Target, the damage-inducible protein DinB from Chytridiomycetes: MSDAAYYANAGLPFRSIHGTLNHLLLAERLWLERLTGQSGNNGHLALLEHWRQADLYSTKDSTSIYWEEYVKDRNELGQALNEECRLYEEWVAKLPDQVSEEFSYDRKGVLITKPLVETLMHIVNHGTHHRGQISAAVFAAGLPPPVLDMLYYEN

Starting binder, an 80-residue minibinder: MRRRRRRRRRRRRRRARRIFRLFFELIRAFLKVQTAAYDFAIDGSPESQEAWDKANFELFKAMREMLRELARFRRRRRRR

Modelled complex:
């Protein structure tokens, strides 16, 4: 896929494939920090709250590119996303058979407790949602979308 | 009677551990789909597209294994 198609305003809530991937990276980093007890002054929560307060679903006329500026370079973003997924897989692989049902993290000085299973489901559901947006943008750019037909598994 | 209760508790614990293990494998399968989708979005090659298709296939397989385990749990409850 060309840089032109990758960076283009595809009509997505985060404008482009690049913007959508930057949003995914930020969200994935924030949740992994929370899951591993490493939440702190990394600025990820502040950026996410800024994106929620800005015109996140603005039209093509929006001058804000905040979600596209987290990681500006396409290849650096790809490397960061792959590293984040690797860290998640490594962390999940180390979980004991008897995991705690809940985990806790600090949010602006307040201890927050969340159900582990539901949080992991949220993370993968969020990724699935944005994969749908990426698939649509890929199709609009003239590339074939991924095969999702479960019947191929049975054949 | 005490031994019978202890054996039931051990079986329930083993089943719970197996269900969590399958759930975590399902989460890992989702993460592999994410990695493949990212690779395709970044390079757009036929190889990365094939990798994305394969990852989706393995995700459906992981879902099916979890559903099969849940179905075995439900059938055992009906017998009681």
């Amino acid at each position: 896929m060309s840089d032109a198609a990758y960076y283009a305003n595809a009509g997505l809530p985060f404008r482009s494939i690049h913007g959508t991937l930057n949003h995914l990276l930020l969200a994935e980093r924030l949740w992994l920090e929370r899951l591993t007890g490493q939440s702190g002054n990394n600025g990820h929560l502040a950026l996410l709250e800024h994106w929620r307060q800005a015109d996140l679903y603005s039209t093509k006329d929006s001058t804000s590119i905040y979600w596209e500026e987290y990681v500006k370079d396409r290849n650096e973003l790809g490397q960061a996303l792959n590293e984040e997924c690797r860290l998640y897989e490594e962390w999940v692989a180390k979980l004991p058979d008897q995991v705690s049902e809940e985990f806790s993290y600090d949010r602006k000085g307040v201890l927050i407790t969340k159900p582990l299973v539901e949080t992991l489901m949220h993370i993968v559901n969020h990724g699935t949602h944005h994969r749908g947006q990426i698939s649509a943008a890929v199709f609009a750019a003239g590339l074939p979308p991924p095969v999702l037909d479960m019947l191929y598994y049975e054949n | 009677m005490r031994r019978r209760r202890r054996r039931r508790r051990r079986r329930r614990r083993r089943r719970a551990r197996r269900i969590f293990r399958l759930f975590f494998e399902l989460i890992r399968a989702f993460l592999k789909v994410q990695t493949a989708a990212y690779d395709f979005a970044i390079d757009g090659s036929p190889e990365s597209q094939e990798a994305w298709d394969k990852a989706n296939f393995e995700l459906f397989k992981a879902m099916r294994e979890m559903l099969r385990e849940l179905a075995r749990f439900r059938r055992r409850r009906r017998r009681r």

The binder's first helix lies along the target's helices, from around Val92 and Leu120 to Leu21 and Arg74. Its second helix meets the target's Pro144 to Glu154 stretch. Every substitution is in the binder. All structures and effects come from computation, not experiment.

Q: Binder Arg17 rests against the target's Asp97. Is Arg17→Asp predicted to enhance affinity, reduce it, or be neutral?

A: Neutral, so Arg17 stays. Asp only grazes target Asp97 and Gln98, and binder Arg64 loses its salt bridge to Glu154. Neither contact seems essential.

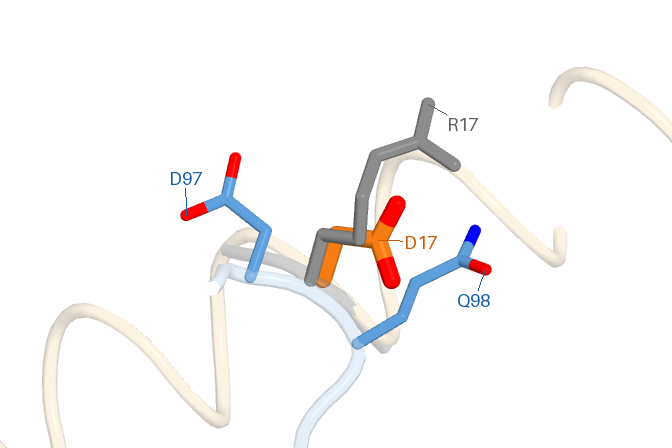
Arg17→Asp beside target Asp97 and Gln98, with the old side chain gray, the new one orange and target residues blue. The close-ups each come from a single predicted structure, whose polar contacts are dashed; the text counts only contacts that most of the models share.

Q: Phe30 packs against target Val124. Is the Phe30→Ile mutant predicted to hold on as well as before?

A: No, less well, and it is dropped. Ile still meets Val124, but binder Gln34 shifts from target Gly127 toward Glu28, and binder Ala41 loses its backbone hydrogen bond to Arg74. The smaller side chain may alter how the helix sits.

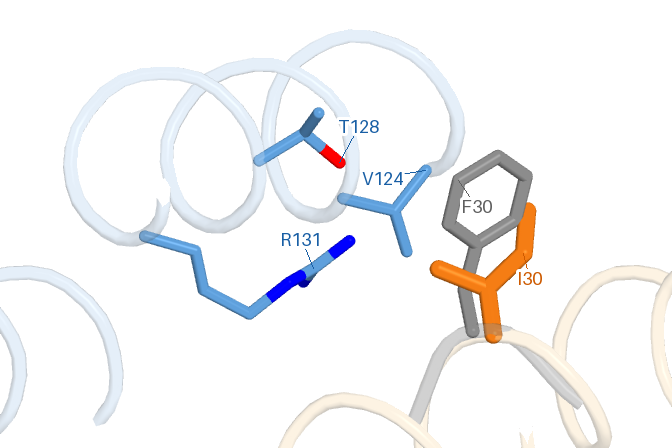
Phe30→Ile with target Val124, Thr128 and Arg131.

Q: Ile27 touches target Leu120 and Val124, while Gln34 touches Gly127 and hydrogen-bonds to Arg131. Compared with the best design so far, does Ile27→Val with Gln34→Ala improve predicted binding?

A: No, it declines, and both are discarded. The shorter side chains hardly reach the target, so lost packing, the lost hydrogen bond, or both could be responsible.

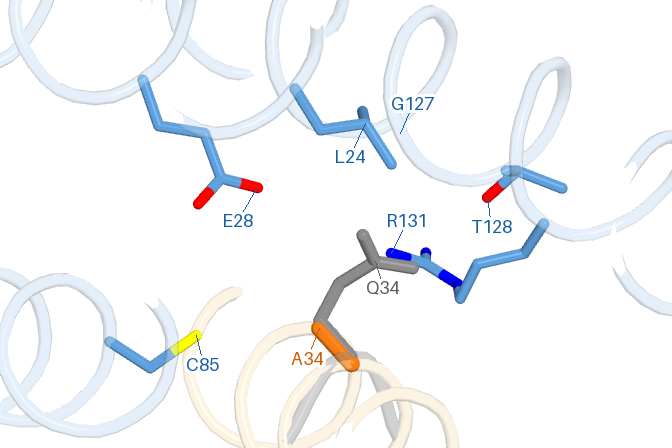
Gln34→Ala with target Cys85, Gly127 and Arg131.

Q: Phe40 sits against target Val138 and Leu143, and Phe57 against Tyr153. How does Phe40→Arg with Phe57→Lys affect predicted affinity?

A: It falls sharply, and the mutant is rejected. No reliable bound arrangement emerges, so there are no contacts to interpret. Charges probably suit these hydrophobic patches poorly, though either substitution could be the cause.

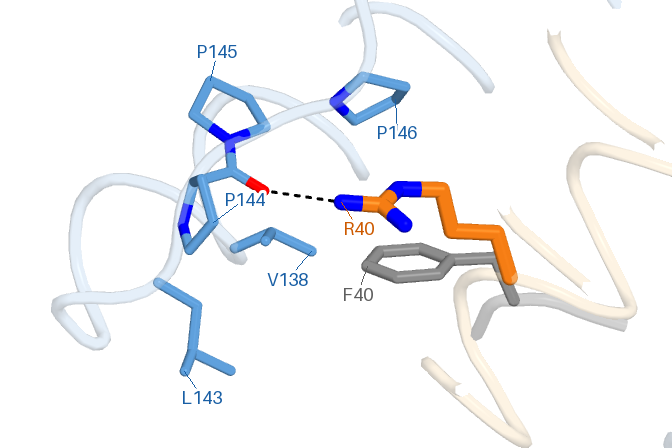
Phe40→Arg with target Val138, Leu143 and Pro144.

Q: Phe23 contacts target Val117, Leu120 and Met121, and Phe24 contacts Val92, Leu95, Val99 and Leu120. With Phe23→Tyr and Phe24→Met, is the binder expected to hold on as well?

A: Yes, about as well, and neither is adopted. Tyr23 hydrogen-bonds to the backbone of Val117 and Met121, while Met24 retains only Val92 and Leu120. The new bonds may offset thinner packing.

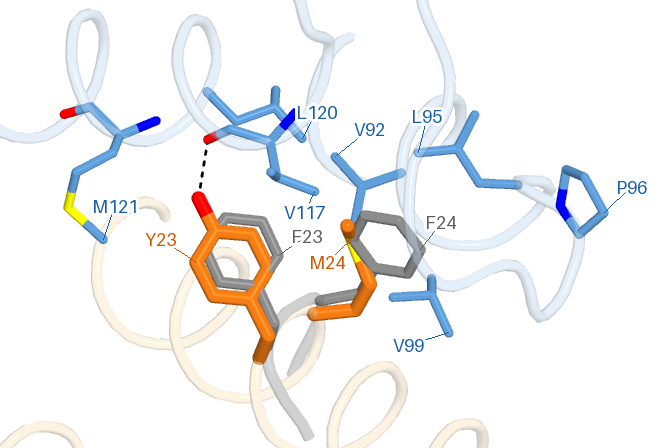
Phe23→Tyr and Phe24→Met with target Val92, Val117, Leu120 and Met121.

Q: Phe24 covers that hydrophobic patch around target Val92 and Leu95. Does Phe24→Lys alone improve predicted binding?

A: Yes, and this becomes the best design so far. Lys still lies against Val92, but also hydrogen-bonds to the Leu95 backbone and forms a salt bridge with Asp97. Binder Phe20 and Ile27 gain packing nearby. The position seems to suit a greasy stem with a charged tip that reaches the polar loop.

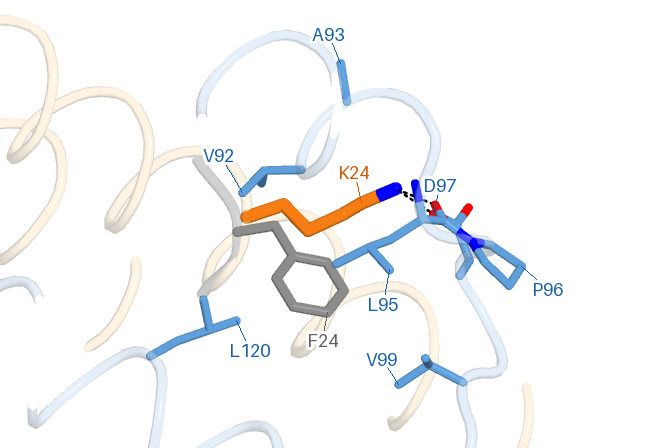
Phe24→Lys with target Val92, Leu95 and Asp97.

Q: Phe20 touches target Leu95, Asp97 and Val99. Tyr38 nestles among Leu21, Leu24, Leu81 and Cys85 and hydrogen-bonds to Glu28. Is Phe20→Tyr with Tyr38→Phe predicted to be enhancing, reducing or neutral?

A: Affinity-reducing, so both are dropped. Phe38 keeps the packing but has no hydroxyl for Glu28, while Tyr20 trades Leu95 for Pro96. The missing hydrogen bond is a plausible cause, but is not tested alone.

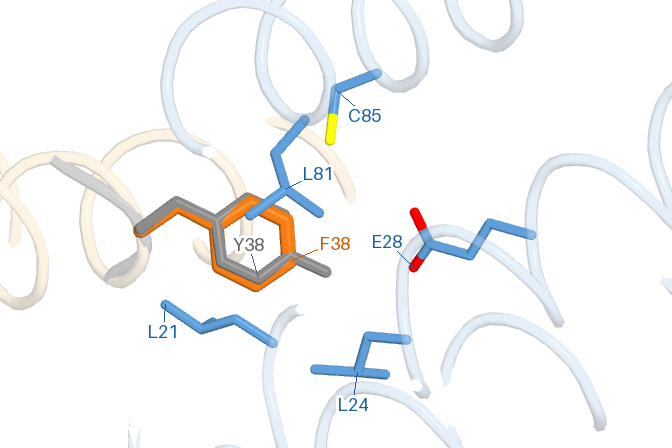
Tyr38→Phe with target Leu21, Leu24, Glu28, Leu81 and Cys85.

Q: Arg28 leans on target Val92, and Phe40 on Val138 and Leu143. Is the mutant with Arg28→Ile and Phe40→Tyr predicted to hold on as well?

A: Yes, and even better, so both join Lys24 in the best design so far. Ile28 packs against Glu89, Val92 and Ala93. Tyr40 lets go of Val138, keeps Leu143 and hydrogen-bonds to the Pro144 backbone. Snugger packing, the new bond, or both may explain the gain.

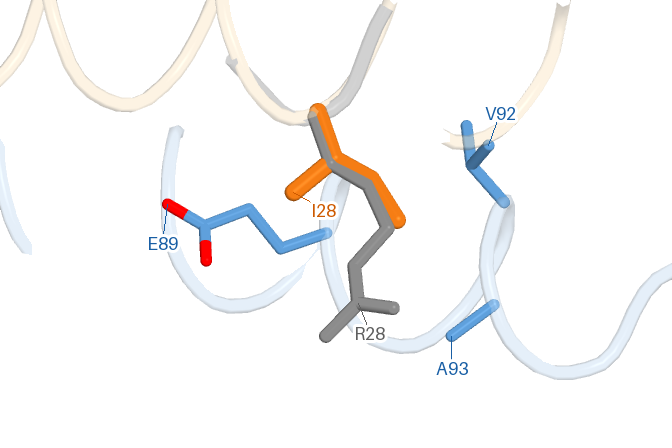
Arg28→Ile with target Glu89, Val92 and Ala93.

Q: Tyr38 fills the target's leucine-lined pocket beside Glu28, and Ile42 touches Tyr6, Arg74 and Gly78. Does Tyr38→Ala with Ile42→Thr improve modelled binding?

A: No, it declines, and neither is kept. Thr42 preserves its partners, including the backbone hydrogen bond to Arg74, whereas Ala38 only brushes Leu21 and Leu81. The emptied pocket is the likelier explanation.

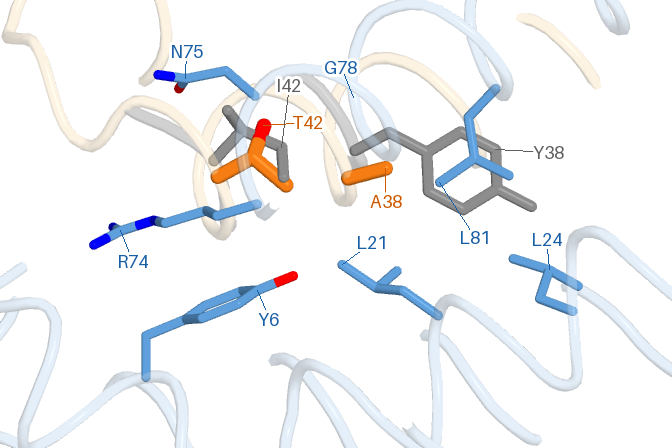
Tyr38→Ala and Ile42→Thr with target Tyr6, Leu21, Arg74 and Leu81.

Q: Lys24 engages target Val92, Leu95 and Asp97, and Asp53 hydrogen-bonds to the Val147 backbone. How would you classify the predicted effect of Lys24→Arg with Asp53→Asn?

A: Neutral, so Lys24 and Asp53 remain. Both replacements reproduce the old contacts. Arg offers a similar long, positive side chain, and a hydrogen bond to backbone need not involve a charge.

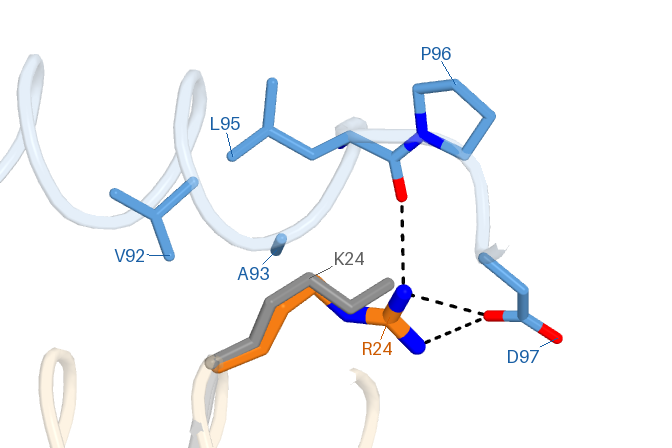
Lys24→Arg with target Val92, Leu95 and Asp97.

Q: Ala37 sits against target Arg131, and Asp39 hydrogen-bonds to Asn82. With Ala37→Gln and Asp39→Thr, is the binder expected to hold on as well?

A: No, less well, and the pair is discarded. Thr39 keeps the Asn82 bond, and Gln37 adds hydrogen bonds to Arg131 and Ser135. However, binder Val33 loses its packing on Arg131 and Gln34 its bond to it. The new bonds may simply displace useful ones.

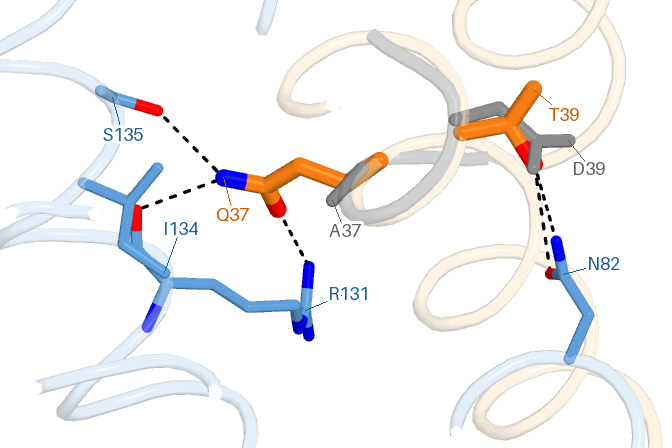
Ala37→Gln and Asp39→Thr with target Asn82, Arg131 and Ser135.

Q: Ala37 touches only target Arg131, and Met63 has no lasting partner. Does Ala37→Phe with Met63→Leu improve predicted binding?

A: No, it is on a par, and neither is carried forward. Phe37 extends to Ile134 and Pro146, and Leu63 finds Met150. Binder Val33 and Gln34 lose packing against Arg131, so there appears to be room for a ring, but at a cost to its neighbours.

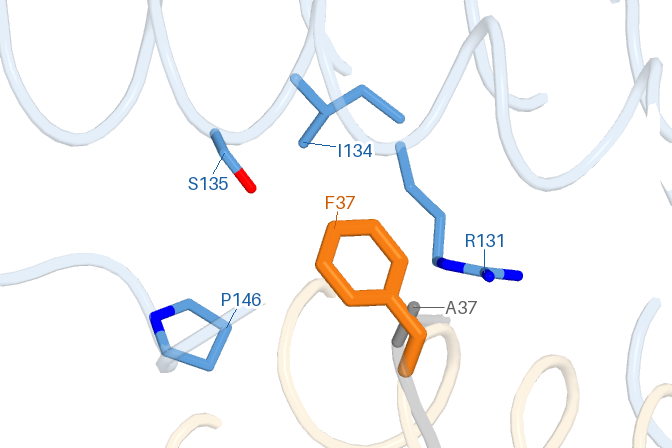
Ala37→Phe with target Arg131, Ile134 and Pro146.

Q: Phe30 rests on target Val124, and Leu31 on Tyr88 and Glu89. Is Phe30→Ile with Leu31→Ile predicted to be enhancing, reducing or neutral?

A: Neutral, and the originals stay. Both keep their partners, and Ile31 adds Cys85. Phe30→Ile alone fared worse earlier, so Ile31 or the substitutions adopted since may compensate.

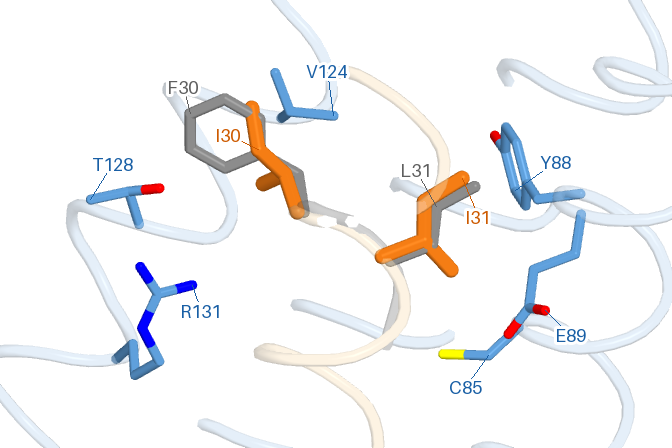
Phe30→Ile and Leu31→Ile with target Cys85, Tyr88, Glu89 and Val124.

Q: Ile27 fits among target Val92, Leu120 and Val124, and Phe57 lies on Tyr153. Is the mutant with Ile27→Tyr and Phe57→Tyr predicted to hold on as well?

A: No, less well, so it is set aside. Tyr57 keeps Tyr153, and Tyr27 adds Met121 and a hydrogen bond to the Leu120 backbone. Yet binder Val33 and Gln34 lose packing around Gly127 and Arg131, perhaps because the bulkier Tyr27 nudges the helix.

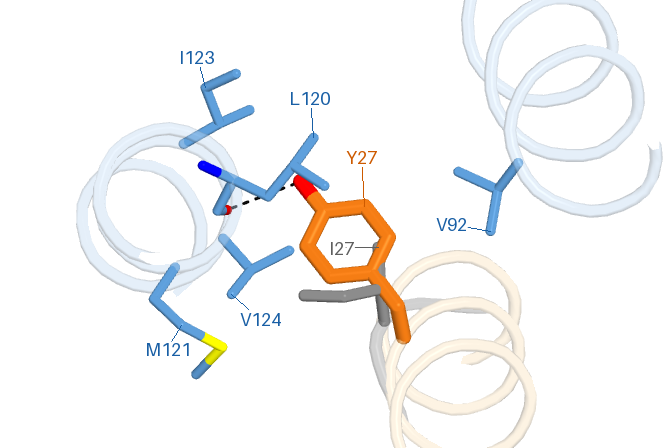
Ile27→Tyr with target Val92, Leu120, Met121 and Val124.

Q: Arg17 touches target Asp97 and Gln98, while Arg64 now just skims Glu154. Does Arg17→His with Arg64→Ala improve predicted binding?

A: No, it is comparable, and both arginines remain. His17 keeps the same partners, and Ala64 makes no stable contact. These edge positions probably contribute little.

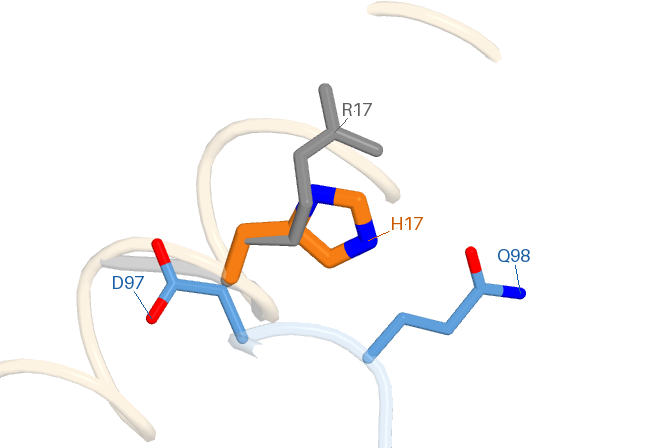
Arg17→His with target Asp97 and Gln98.

Q: Asp43 only grazes target Met1 and Arg74. What is the predicted effect of Asp43→Asn on affinity?

A: Neutral, so Asp43 stays. Asn makes no persistent contact, and there was probably little to lose.

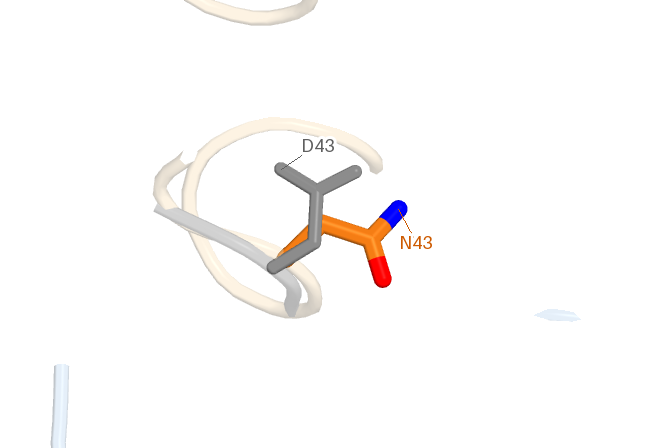
Asp43→Asn, with no target residue near enough to be drawn.

The best design overall carries Phe24→Lys, Arg28→Ile and Phe40→Tyr. It is predicted to bind far better than the start, with a confidently modelled interface.

Its sequence: MRRRRRRRRRRRRRRARRIFRLFKELIIAFLKVQTAAYDYAIDGSPESQEAWDKANFELFKAMREMLRELARFRRRRRRR

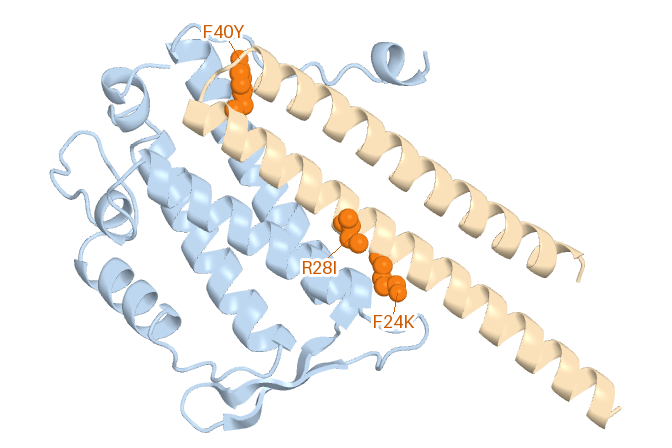
The final complex, with the target pale blue, the binder pale orange and side chains that differ from the start as orange spheres.

For this target, the predictions favor a first helix with a hydrophobic face: phenylalanines at binder positions 20, 23 and 30, and medium aliphatic side chains at 27, 28 and 31. Position 24 suits Lys, or apparently Arg, reaching across target Val92 to Asp97. Binder Gln34 bonds to target Arg131, Tyr38 fills the pocket beside target Glu28, and Tyr40 meets target Leu143 and Pro144. On the second helix, Asp or Asn at 53 reaches the target's Val147 backbone, and Phe57 and Phe60 cover its Tyr153 and Met150. Binder positions 17, 43 and 64 look tolerant.

Although the evidence comes from paired substitutions, the predictions argue against charging 40 and 57 together, removing the hydroxyl or ring at 38, shortening 27 and 34, or placing a large ring at 27. Added contacts bring no predicted gain when neighbouring residues lose their grip on target Arg131.